Target, a nuclear transport factor 2 family protein from Pseudomonadota: MPQLSAEQLVQGQLDAYNAHDLEGFLTFFSDDVRLYRPPATTPVLSGKAEFGHFYASERFNVPTLRAEVVKRMVAGNKVIDQELIFGLGEEPRQVMVVFEIKAGLIHGMWSFAADQEQG

Starting design, a 71-residue minibinder: VEYRRLTREQLRGQAPILIRLAAKRSPELVEELRRIREAIENGPEADLEEIQRELRAFRDKHFGDLMADIP

The site on the target combined a largely hydrophobic surface (L35, V44, L45, F54, Y55, V97, M109) with charged residues (R37, E50, E58, R59, R93) and a loop containing N61, V62 and P63. The binder reached it through its first and third helices and both ends of its chain. All structures and changes in binding described here were computed, not measured.

## Mutant 1: L66V

L66, in the binder's third helix, rested against target R37 and V44. With valine there, predicted affinity decreased. The same partners remained in contact, so the shorter side chain probably just filled the space less well.

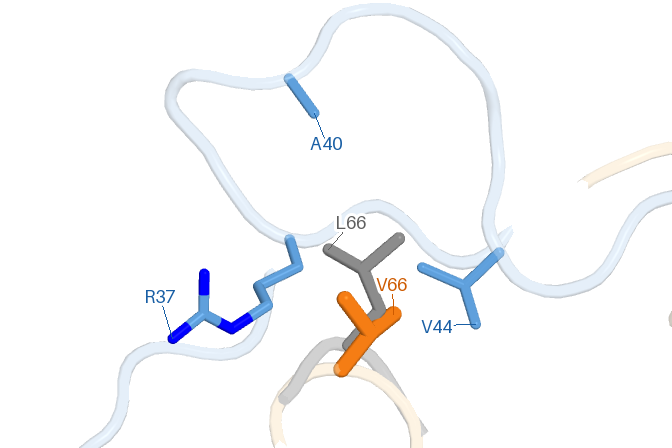
L66V beside target R37 and V44, with the old side chain gray, the new one orange and target residues blue. In every panel, a dashed line is a polar contact in that particular model; the text goes by what most predictions agree on, which may be fewer bonds.

## Mutant 2: R20D+R59Q

Binder R20, in the first helix, hydrogen-bonded to the backbone of target P43 and V44 and formed a salt bridge with E50. Binder R59 paired with target E58. The modelled interface deteriorated sharply, and the binder could no longer be placed reliably. Removing positive charge opposite these glutamates, while adding an aspartate that could repel E50, was the likely cause.

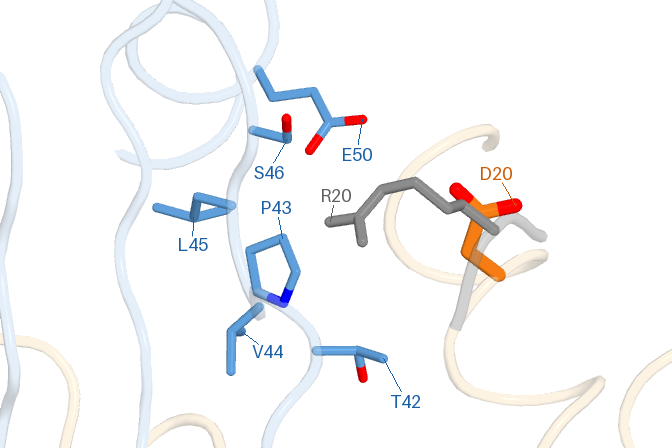
R20D near target P43, V44 and E50.

## Mutant 3: R5P+R59K

Binder R5 had no lasting contact with the target, whereas binder R59 bridged to target E58. Predicted affinity increased, making this the incumbent. Lysine kept the salt bridge and also lay against E58. Proline made no contact but may have stiffened the N-terminal loop; this mutant could not separate the two effects.

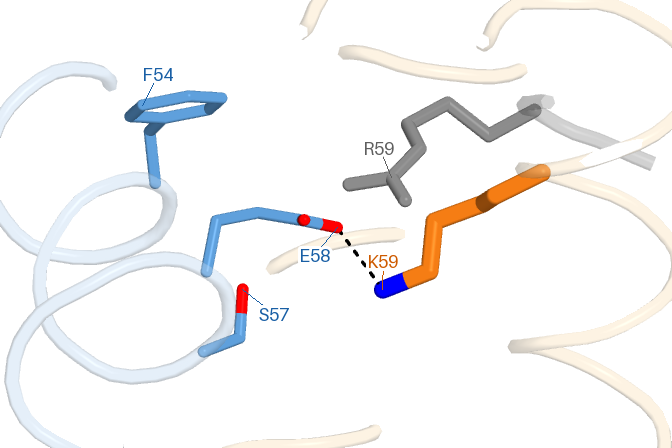
R59K with target F54, S57 and E58.

## Mutant 4: R4F+R20A

Binder R4 touched target N61 and P63 and shared a backbone hydrogen bond with N61, while R20 engaged target P43, V44 and E50. There was a large decrease in predicted affinity. Phenylalanine preserved the contacts at position 4, but alanine lost those at position 20, making the loss of R20 the likelier cause.

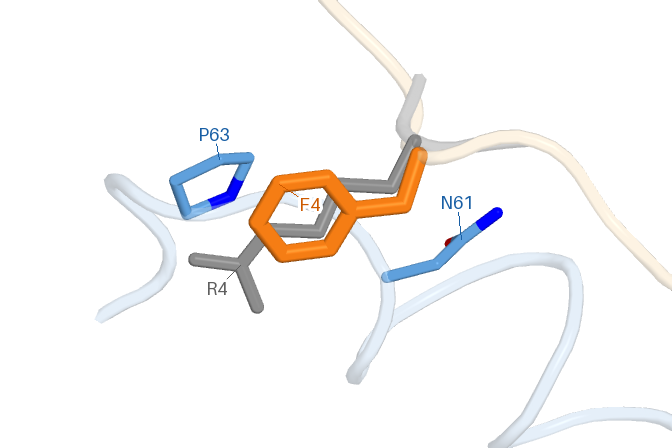
R4F beside target N61 and P63.

## Mutant 5: L66I

Binder L66 lay against target R37 and V44. Isoleucine left the modelled interface about as good as before, and the incumbent stayed. It touched the same residues. Since isoleucine and valine are both β-branched, the earlier loss with valine probably reflected size more than branching.

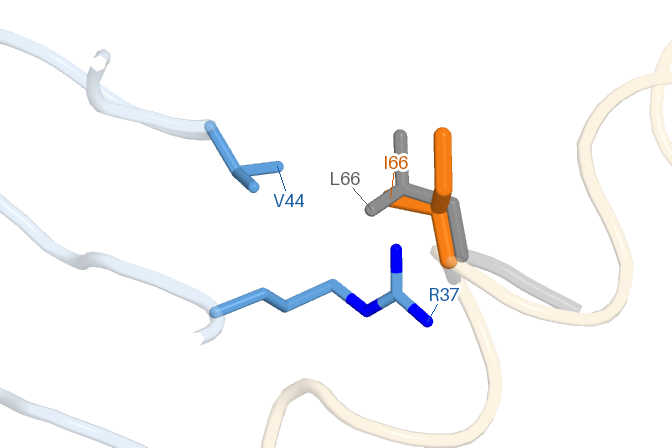
L66I beside target R37 and V44.

## Mutant 6: M67L

Binder M67 contacted target F54 and E58, and its backbone hydrogen-bonded to target R59. The modelled interface improved, and the mutation was carried forward. Leucine gave up E58 but kept the other interactions, while binder D65 and D69 gained salt bridges to target R93. A less flexible side chain may have settled this end of the helix.

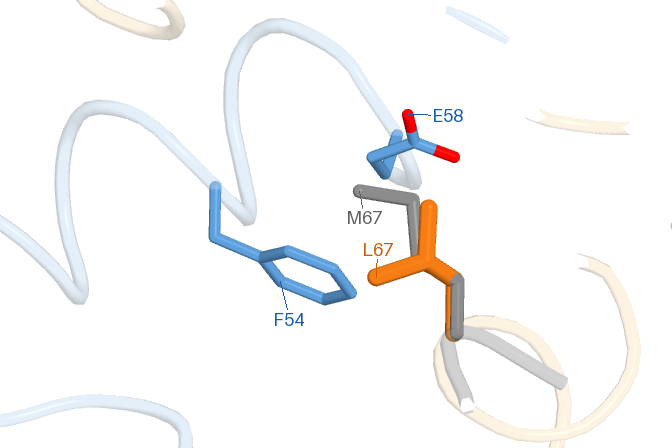
M67L with target F54 and E58.

## Mutant 7: L6I+Q14D+L66G+D69M

Binder L6 touched target S57 and N61, Q14 hydrogen-bonded to S57, and L66 rested on R37. Binder D69 bridged to target R37 and R93 and contacted S111 and A113. Predicted affinity decreased greatly. I6 and G66 only grazed the target, D14 brought negative charge close to target E58, and M69 exchanged its salt bridges for contact with V95. Any of these could have contributed.

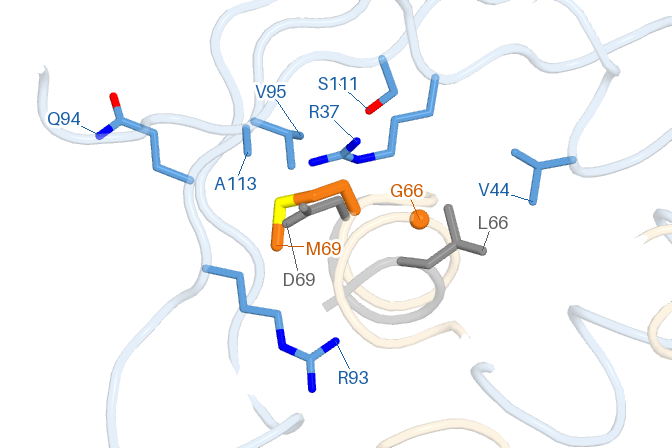
D69M and L66G near target R37, V44, R93, V95 and A113.

## Mutant 8: K59R

Binder K59 lay against target E58 and formed a salt bridge with it. On returning to arginine, the modelled interface deteriorated. Both interactions survived, although the binder's D65 lost target R93 and its L67 lost F54. Lysine suited this background better, perhaps through such indirect effects.

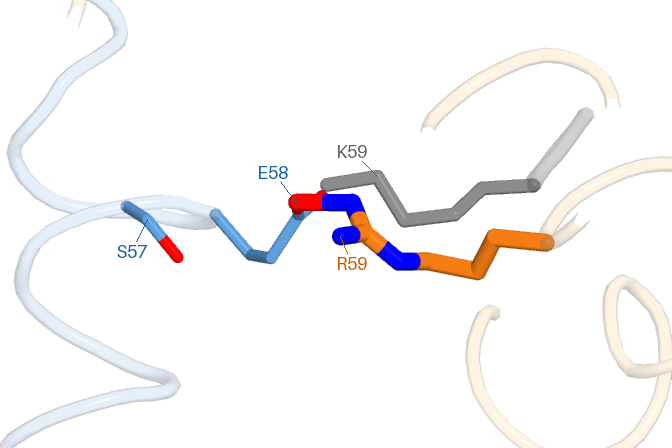
K59R beside target S57 and E58.

## Mutant 9: Q14F+R56H+K59R+A68G

Binder Q14 hydrogen-bonded to target S57, R56 and K59 both bridged to target E58, and A68 touched target R93. Together the mutations increased predicted affinity, and all four entered the incumbent. F14 lay against target F54 and E58, H56 hydrogen-bonded to E58, binder R59 kept the salt bridge, and the G68 backbone bonded to R93.

Because K59R alone had been unfavorable, the gain probably came from the other mutations. The new aromatic contact with F54 was a plausible source, but was never tested alone.

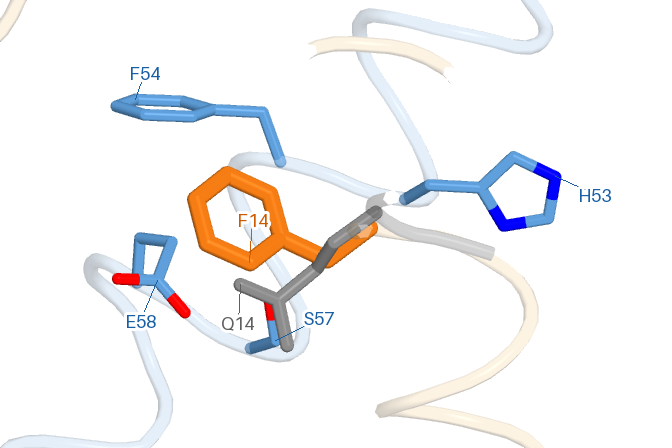
Q14F among target H53, F54, S57 and E58.

## Mutant 10: K24Q

K24, in the binder's first helix, touched target T42. Predicted affinity was essentially unchanged, so the mutation was not kept. Glutamine hydrogen-bonded to T42, suggesting that a neutral polar group could serve as well as a charged one here.

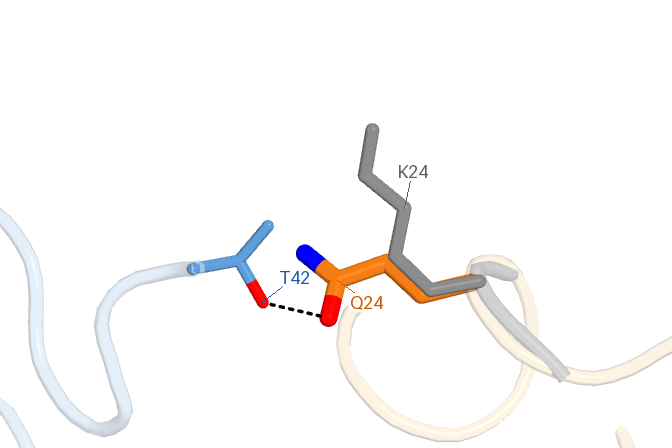
K24Q beside target T42.

## Mutant 11: E2F+Y3L

Binder E2 brushed the target's N61–P63 loop, and Y3 contacted target E58 and V62. The modelled interface neither improved nor deteriorated appreciably, and the incumbent remained. F2 settled against target P63, and L3 against N61 and V62. This end of the binder appeared to accept different ways of covering the loop.

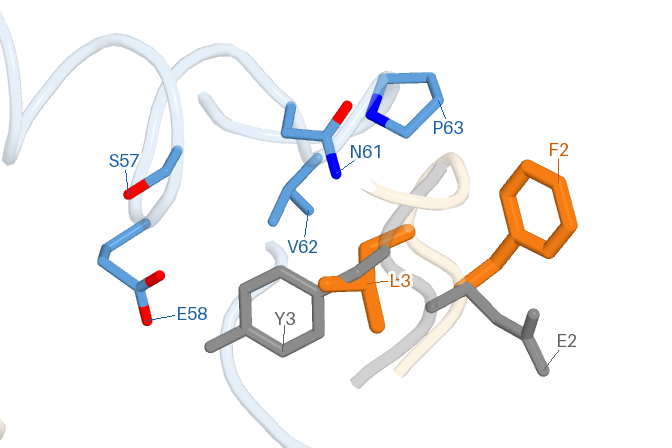
Y3L and E2F near target E58, N61, V62 and P63.

## Mutant 12: R4L+I17V+L21W+L66F

Binder R4 engaged target N61 and P63, while I17 touched L45, E50 and F54. Binder L21 skimmed target T42–V44, and L66 met R37 and V44. Predicted affinity decreased. L4 and F66 kept the old partners, and W21 gained contacts with target V44 and F54, but V17 lost L45 and F54. Binder I70 also left L45, so poorer hydrophobic packing may have outweighed the gains.

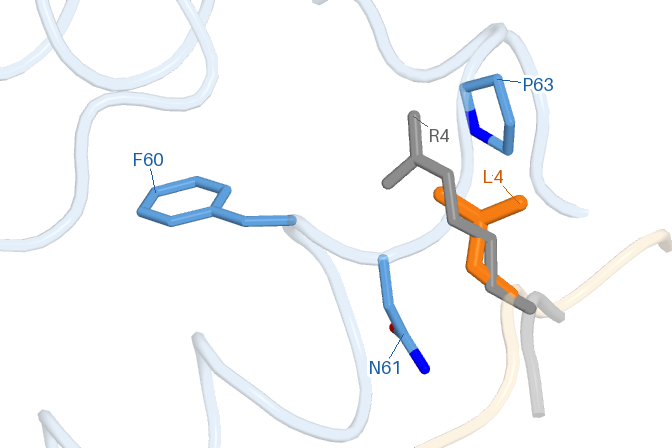
R4L with target F60, N61 and P63.

## Mutant 13: Y3N+P71R

Binder Y3 touched target E58 and V62. The terminal P71 rested against target V97 and M109, with backbone hydrogen bonds to Y55 and R59. The modelled interface deteriorated. N3 retained only V62, while R71 reached target Q13, Y17 and I85 and formed a salt bridge with E83. These gains may not have repaid the loss of V97 and M109 and the cost of stripping water from a charged group.

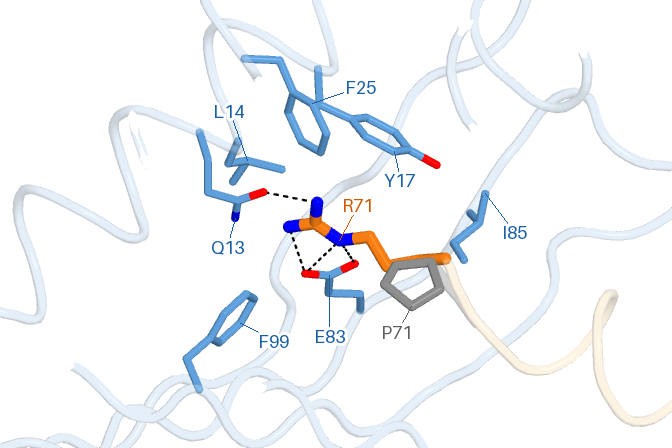
P71R among target Q13, Y17, E83 and I85.

## Mutant 14: E2H+L21S+L67V+P71H

Binder E2 and L21 made only glancing contacts. The L67 backbone bonded to target R59, and P71 engaged target Y55, R59, V97 and M109. This combination decreased predicted affinity. H2 remained marginal, S21 lost contact, and V67 touched target F54. H71 hydrogen-bonded to target Q13 and E83 but left V97, while binder I70 lost V44 and L45. Disturbed packing of the tail was one possible explanation.

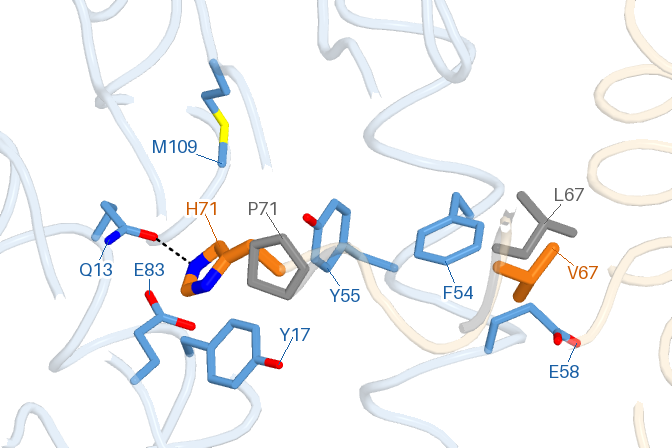
P71H and L67V near target Q13, Y17, F54, Y55 and E83.

## Mutant 15: I70M

Binder I70 nestled among target L35, V44, L45, F54 and S111, with a backbone bond to target R59. Methionine made little difference to predicted affinity and was not adopted. It kept the hydrophobic partners and the backbone bond, suggesting that this pocket tolerated another nonpolar side chain of similar size.

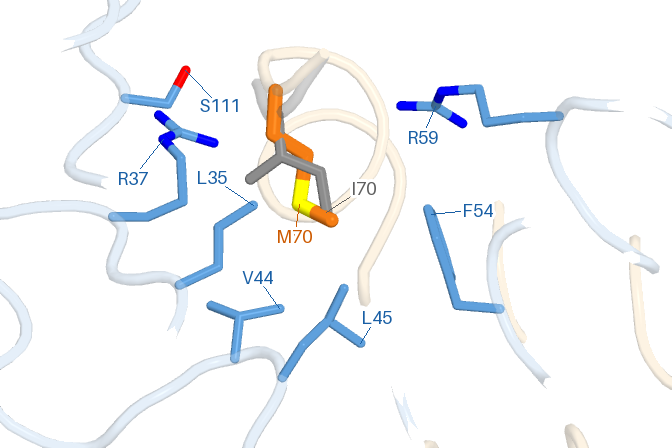
I70M among target L35, V44, L45 and F54.

## Mutant 16: Y3R+R37K+D65P+D69Y

Binder Y3 touched target E58 and V62, while the binder's R37 and D65 had no persistent contacts. D69 bridged to target R37 and contacted S111 and A113. The modelled interface held roughly level, leaving the incumbent in place.

R3 gained hydrogen bonds to target E58 and N61 but approached the like charge of target R59. K37 stayed clear, and the P65 backbone bonded to target R37. Y69 lay across target R37, R93, V95 and A113, perhaps compensating for the lost salt bridge.

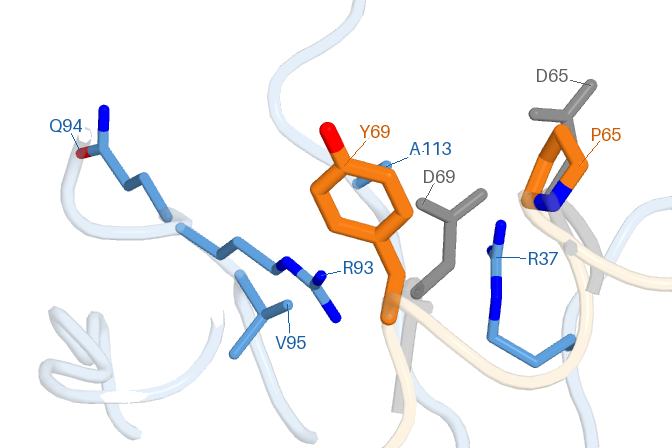
D69Y and D65P near target R37, R93, V95 and A113.

## Mutant 17: L6M+G13S+L21R+L66F

Binder L6 contacted target S57 and N61, and L66 contacted R37 and V44. Binder G13 and L21 lay just within reach of target H53 and T42–V44, respectively. Predicted affinity decreased steeply. M6 lost N61, S13 touched H53, and F66 kept V44 while bonding to R37 through its backbone. R21 hydrogen-bonded to the V44 backbone as binder R20 lost its bond to P43. The adjacent arginines may have competed, though the contacts did not clearly explain so large a loss.

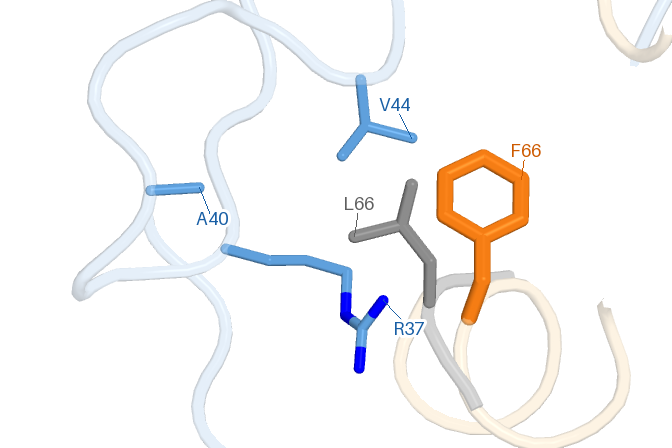
L66F with target R37, A40 and V44.

## The resulting design

Mutant 9 was the best overall, with a confidently modelled interface and a predicted affinity far above the starting design's. It carried R5P+Q14F+R56H+M67L+A68G, position 59 having returned to arginine.

Final sequence: VEYRPLTREQLRGFAPILIRLAAKRSPELVEELRRIREAIENGPEADLEEIQRELHAFRDKHFGDLLGDIP

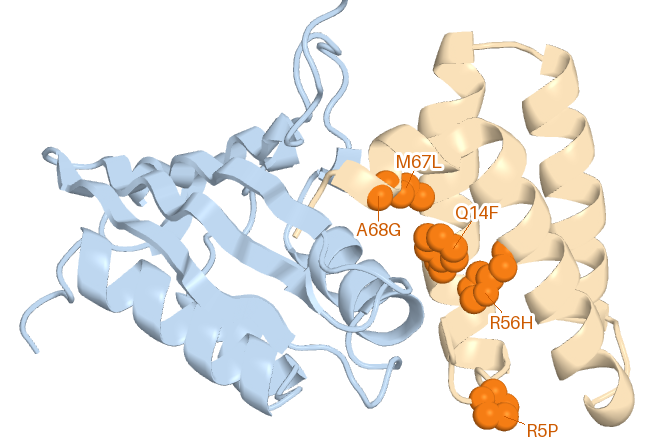
The final complex, with the target pale blue, the binder pale orange and side chains differing from the start as orange spheres.

The predictions favored arginine at binder position 20, reaching target E50 and the P43–V44 backbone, and a positive residue at binder position 59 opposite target E58. Around target V44, L45 and F54 they favored nonpolar side chains on the binder: isoleucine at 17, leucine or isoleucine at 66, leucine at 67, isoleucine or methionine at 70 and, as part of a combination, phenylalanine at 14. Binder P71 covered target V97 and M109, while backbone hydrogen bonds from positions 4 and 67–71 held the two ends. Binder positions 2, 3 and 24 were more tolerant, and tyrosine could replace D69 in one combination.

The predictions disfavored shortening binder L66 to valine. On the weaker evidence of combined mutations, they also argued against removing R20, placing acids near target E50 or E58, putting bulky residues at binder positions 21 and 66 together, and replacing P71 with a large polar residue, even one that made new hydrogen bonds.